Substitutions in a minibinder against a Halomicrobium protein

The target is the halobacterial output domain-containing protein from Halomicrobium.

Target sequence: MLQTDGEPLTPSDRIIKTVAHTRDVPRTDLPPLYDALDPEAIDDFVTTAEEGSQLQFEYFGTSVSVSVRESGVGIDVTRTGRH

Starting binder: SAPIRITVIAPGNPKILRIIARLLRKAIRPGEPFEEFAESVKGIPSEELKKAVEELRREIEKEEEENQ

Co-folded model of the target and the binder:
Amino acid sequence: MLQTDGEPLTPSDRIIKTVAHTRDVPRTDLPPLYDALDPEAIDDFVTTAEEGSQLQFEYFGTSVSVSVRESGVGIDVTRTGRH
Amino acid sequence: SAPIRITVIAPGNPKILRIIARLLRKAIRPGEPFEEFAESVKGIPSEELKKAVEELRREIEKEEEENQ
Repeated sequence: MLQTDGEPLTPSDRIIKTVAHTRDVPRTDLPPLYDALDPEAIDDFVTTAEEGSQLQFEYFGTSVSVSVRESGVGIDVTRTGRH
Repeated sequence: SAPIRITVIAPGNPKILRIIARLLRKAIRPGEPFEEFAESVKGIPSEELKKAVEELRREIEKEEEENQ
């Protein structure tokens, strides 16, 4: 499938890509994000939440932090290093 | 099998309640204690969060009955 649209990636899509990169695996090796959280709810949170809002959760051995800022959305992913 | 830990900071936005209830759906099952999850959510009055969680639990119970 060709992906040529000009639309920005959704926050959930950015999370998946960043976690795959952090863990050095292809996206297809990740468990579904839905097993951790509802991706639609994550995307709606980012769209609806006011500046200063944060969402943090664990996914595939990483800590994912989503921050809503005046300049956009920050996604920080770090390996937890525990189990 | 590991517990899901979610931390939410969401100051003063009434639209966010429905979204937080959806975020918590995977972590909240009928019979699970509300108080543990309430500690993970900051910036939203507990009474409003409780109502959203109760609605979500009711939806889960209805879905389980329909699948029987």

All structures here are computer models, and all effects on binding are predicted from them rather than measured.

What happens when R5->P and I16->M are made together? The binder's strand residue R5 grazes target Q56, F57 and E58, while I16, in its first helix, rests against target F45, T48 and A49. The pair is predicted to be tolerated, so the starting design remains the reference, the best design so far, on which each variant is built. Both new residues keep the old contacts, and binder A10 now reaches target F45.

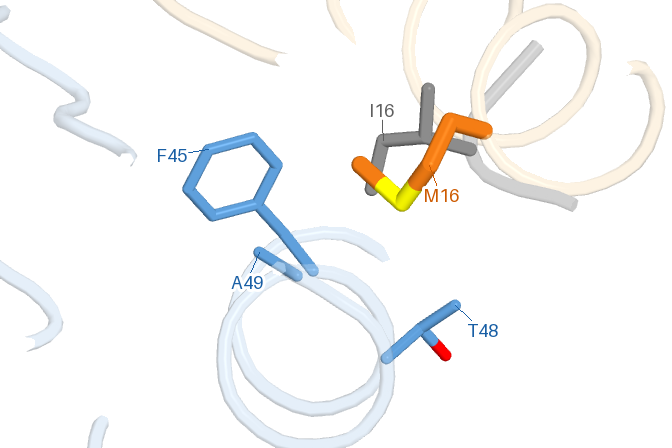
I16->M beside target F45, T48 and A49, with the old side chain gray, the new one orange and target residues blue. In every panel, a dashed line is a polar contact in that particular model; the text follows the consensus of the predictions, so the two can differ.

How does I6->V fare, at a strand position that lies against target L37 and L55? The prediction is essentially unchanged, and the substitution is not kept. Valine holds on to L37 alone, which suggests that this position's contact with L55 is dispensable.

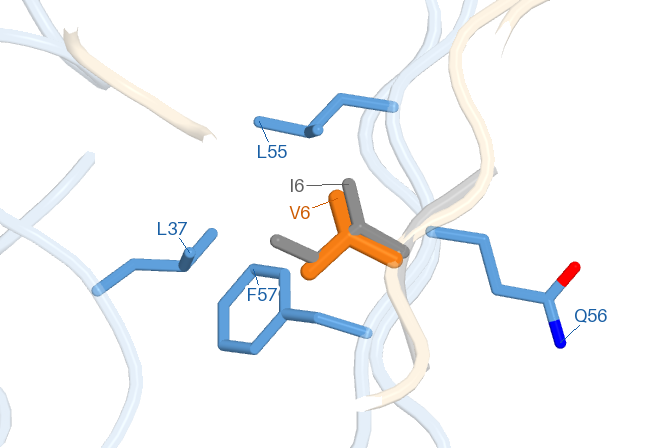
I6->V with target L37, L55, Q56 and F57.

What does I16->M do by itself, where isoleucine meets target F45, T48 and A49? It is predicted to be tolerated, with no gain to carry forward. Flexible, nonpolar methionine covers the same patch, and binder A10 again touches target F45, apparently to little effect.

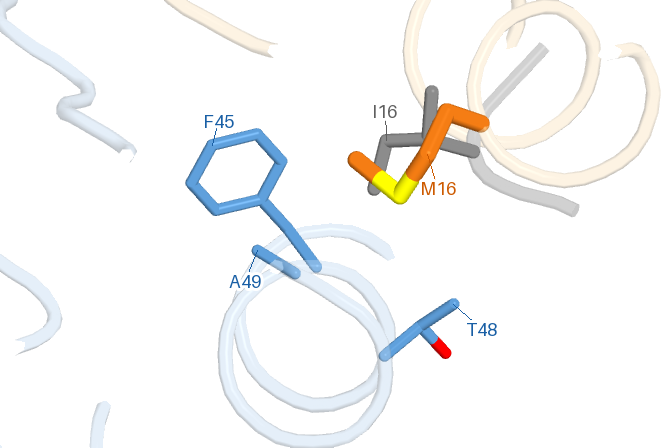
I16->M with target F45, T48 and A49.

What if I16->A is paired with I19->L? Both helix isoleucines touch target F45 and T48, with I16 also reaching target A49 and I19 target D44. This variant is predicted to be severely damaging, and the binder can no longer be placed reliably. Shrinking one side chain and reshaping the other probably undermines the nonpolar cover over F45, though their effects cannot be separated.

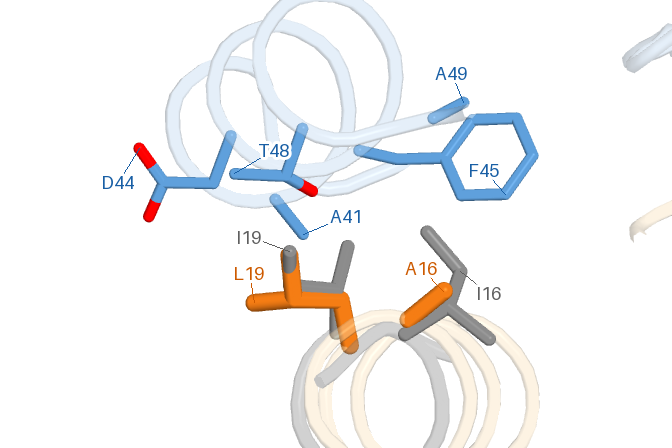
I16->A and I19->L with target A41, D44, F45, T48 and A49.

Does R5->K matter, given that arginine only brushes target Q56, F57 and E58? The modelled effect is neutral, and the reference stands. Lysine retains the positive charge and settles against E58 without evident benefit.

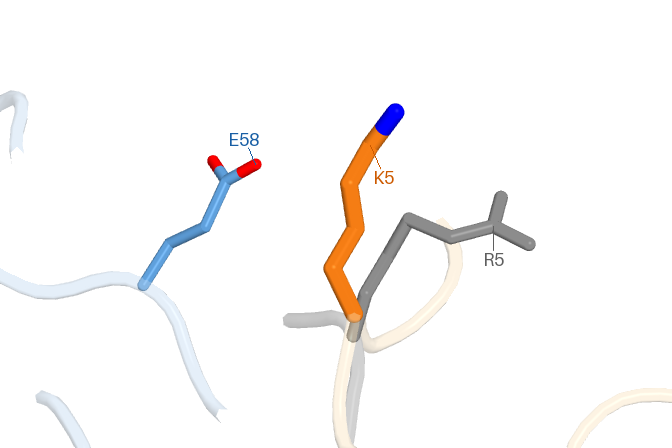
R5->K with target E58.

How about R5->Y with I6->M? In the reference, R5 skims target Q56, F57 and E58, and I6 leans on target L37 and L55. Together they are predicted to be tolerated, and neither is adopted. Tyrosine makes only glancing contact with Q56 and F57, while methionine keeps both leucines, likely preserving the strand's nonpolar fit.

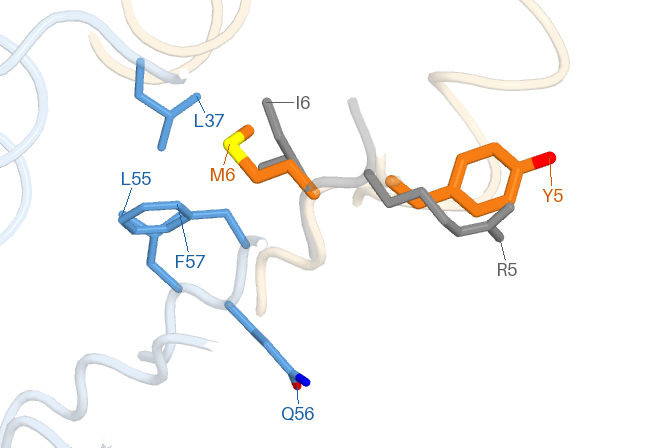
R5->Y and I6->M with target L37, L55, Q56 and F57.

What follows from I19->Y and L23->I in the first helix? I19 lies on target D44, F45 and T48, and L23 nestles among target L37, A41, I42, F45 and L55. The combination is predicted to be damaging, and no dependable bound arrangement emerges. A bulky ring or a side chain branched near the backbone may fit this surface poorly, but either could be responsible.

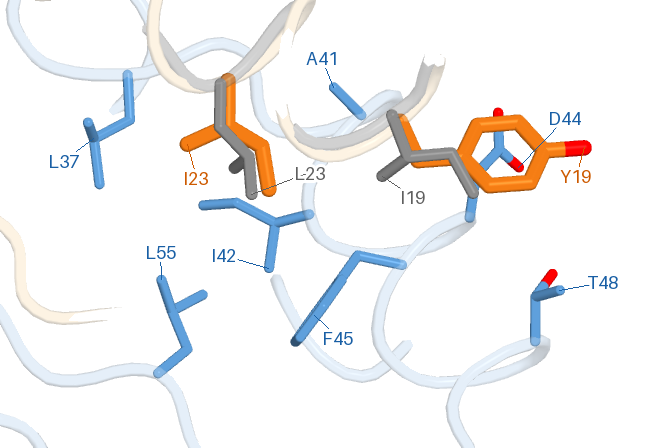
I19->Y and L23->I with target L37, A41, I42, D44, F45, T48 and L55.

What is the effect of P30->M, at a first-helix position with no persistent target contact? It is predicted to be strongly advantageous and becomes the reference. Methionine makes no lasting contact either. Binder I9 gains a backbone hydrogen bond to target S53, and binder K26 leaves target Y34 to hydrogen-bond with the backbone of target D35. The strand also sits differently in this reference, with binder R5 paired to target Q56. Removing a rigid proline may let the binder settle better, but contacts at position 30 do not explain the gain.

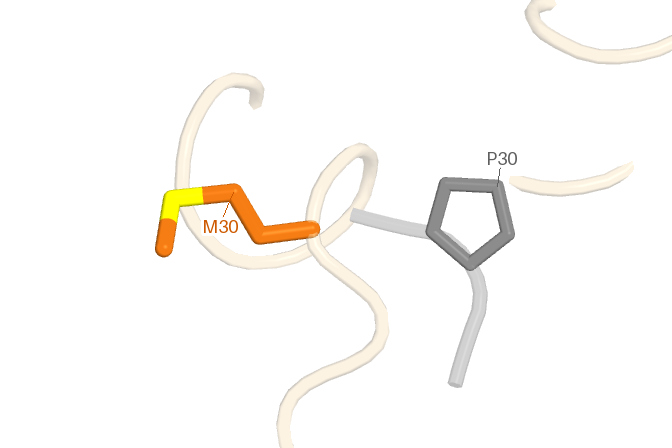
P30->M, with the old binder laid onto the new pose and no target residue near enough to draw.

How do I6->V and I16->M behave in this background, where I6 touches target F45 and I16 touches target F45 and A49? Though each was tolerated earlier, the pair is predicted to be damaging. Both keep their partners, M16 and binder K15 add target T48, and binder I9 adds target E50. These contacts leave the decline unexplained.

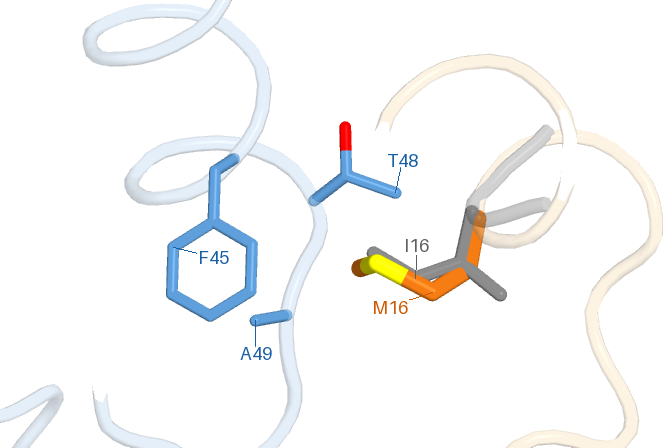
I16->M with target F45, T48 and A49.

What comes of R5->Y with V8->N? R5 shares a backbone hydrogen bond with target Q56, and the loop residue V8 lightly touches target F45 and S53. A damaging effect is predicted. Tyrosine keeps the bond, and asparagine forms hydrogen bonds with target G52 and S53. Binder I9 loses its bond to S53, however, so the polar newcomer may disturb the loop despite added packing nearby.

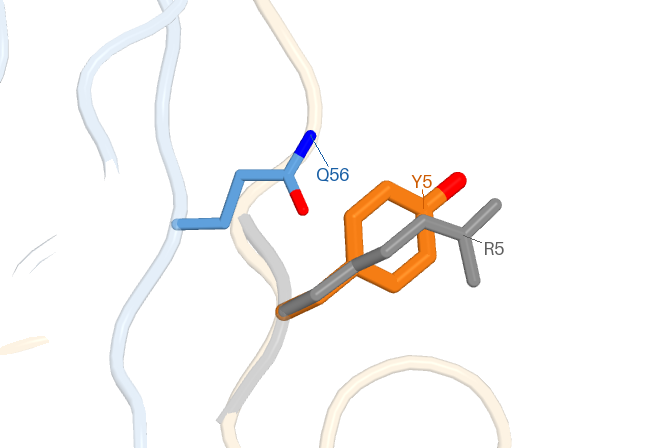
R5->Y with target Q56.

And R5->K with F37->M? R5 pairs with the backbone of target Q56, while F37, in the binder's second helix, has no regular target partner. This variant is predicted to be advantageous, and both substitutions enter the reference. Lysine keeps the backbone bond and methionine stays off the interface, so the contacts offer no explanation. R5->K alone was neutral, but in a different background, which leaves the credit undecided.

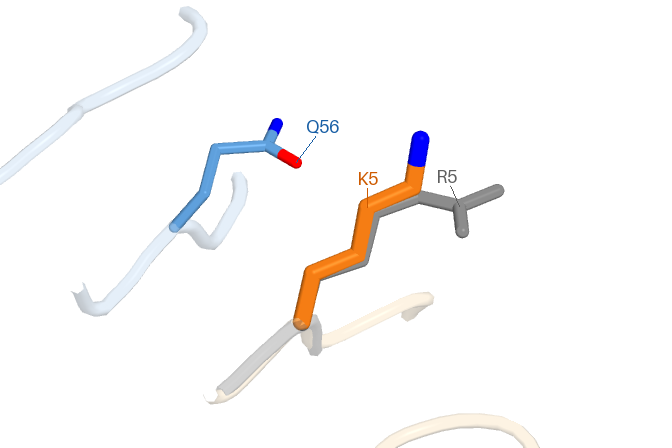
R5->K with target Q56.

What does K26->F do to a helix residue that hydrogen-bonds with the backbone of target D35? The substitution is predicted to be tolerated, and the reference keeps lysine. The ring rests on target Y34, plausibly making up for the lost bond.

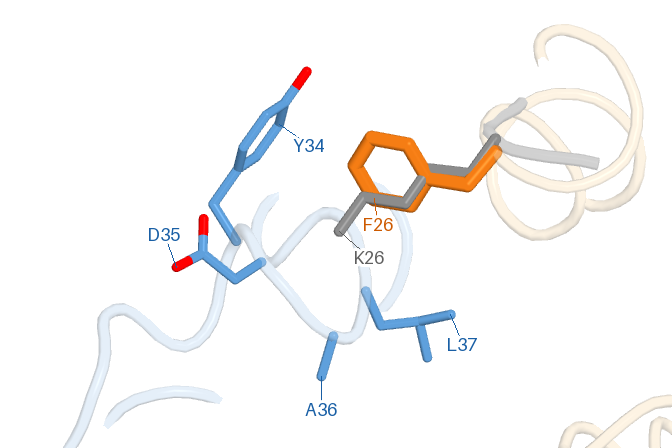
K26->F with target Y34, D35, A36 and L37.

How does I16->D fare against target F45, T48 and A49, the patch that isoleucine covers? It is predicted to be highly damaging. Aspartate holds no stable contact, probably because burying a charge on this largely nonpolar patch is costly. The binder shifts: its I6 replaces its I4 on target L37 and L55, and its T7 replaces its K5 opposite target Q56.

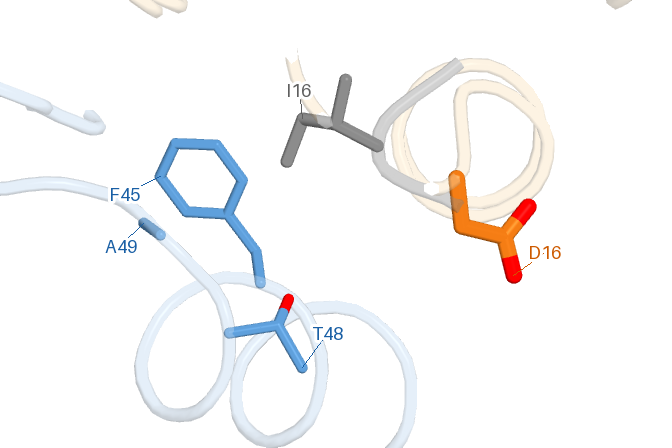
I16->D with target F45, T48 and A49.

What about P11->K in a loop and E65->A in the third helix, where neither old residue consistently meets the target? The pair is predicted to be tolerated and is not retained. Lysine forms a salt bridge with target E50, and binder I9 bonds to that residue's backbone. Competition from water may limit what these polar contacts are worth.

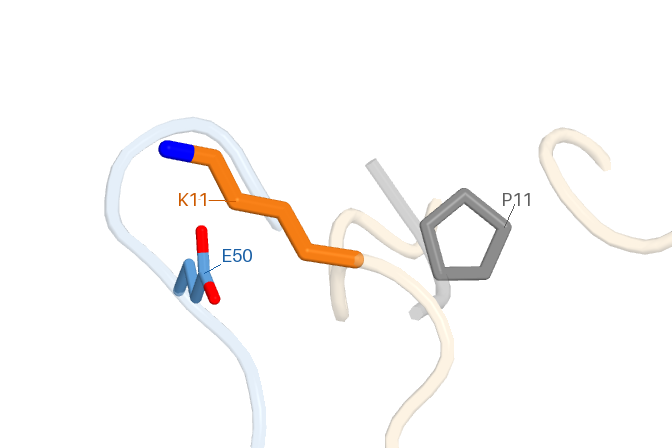
P11->K with target E50.

What happens with R22->G and K26->L? Binder R22 touches target A41 and forms a salt bridge with target D44, while K26 bonds to the backbone of target D35. The predicted damage is large. Glycine merely grazes A41, leucine scarcely reaches D35, and the binder slips so that its T7 pairs with target Q56. Lost polar anchors and glycine's tendency to loosen helices may both contribute.

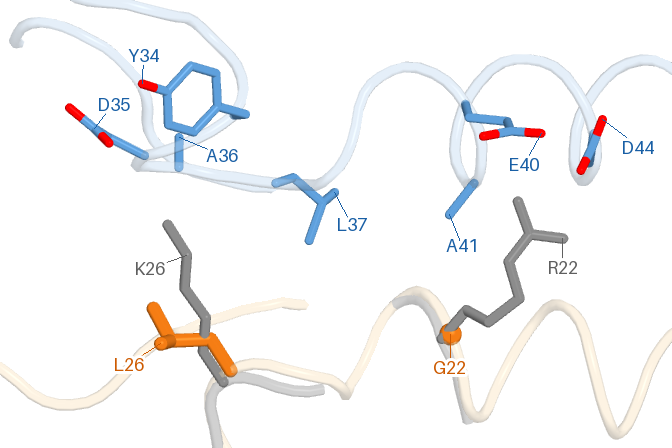
R22->G and K26->L with target residues including Y34, D35, A41 and D44.

How does I6->V combine with I60->V? I6 sits on target F45, while I60, in the third helix, has no sustained target contact. The variant is predicted to be very damaging. V6 lies on target L37 instead, and binder I4 loses target L55. Valine may anchor this strand arrangement less well, and trimming I60 could affect the binder's own fold, but neither cause is isolated.

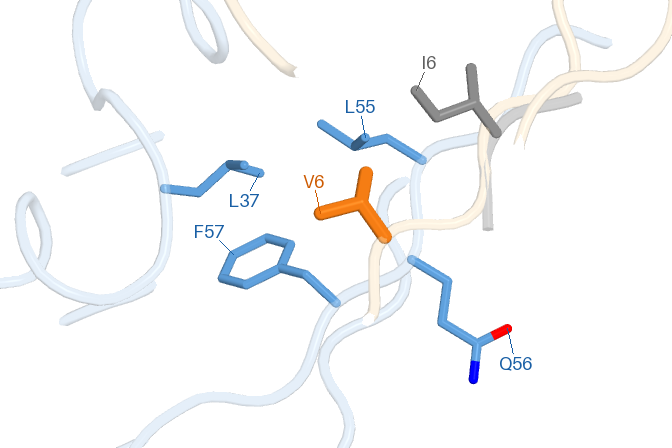
I6->V with target L37, L55, Q56 and F57, the old binder laid onto the new pose.

Which design comes out best? The one carrying R5->K, P30->M and F37->M is predicted to be far better than the start, with a confidently modelled interface.

Final binder: SAPIKITVIAPGNPKILRIIARLLRKAIRMGEPFEEMAESVKGIPSEELKKAVEELRREIEKEEEENQ

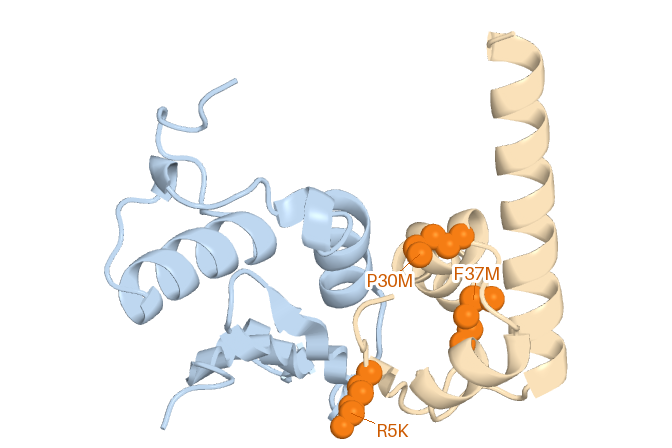
The final complex, with the target pale blue, the binder pale orange and side chains that differ from the start as orange spheres.

What does this target want from a binder? The predictions favor substantial nonpolar side chains around target F45, supplied by binder I6, I16, I19 and L23, with binder I4 covering target L37 and L55. They also favor backbone hydrogen bonds from binder K5, T7 and I9 to target Q56, Q54 and S53, and a positive residue at binder position 22 facing target D44. Binder position 26 accepts lysine or phenylalanine, and methionine is preferred to proline at 30.

The predictions argue against aspartate at binder position 16. On the less direct evidence of paired substitutions, they also discourage shrinking I16, reshaping I19 or L23, putting asparagine at 8 or glycine at 22, and trimming I6 once it rests on target F45.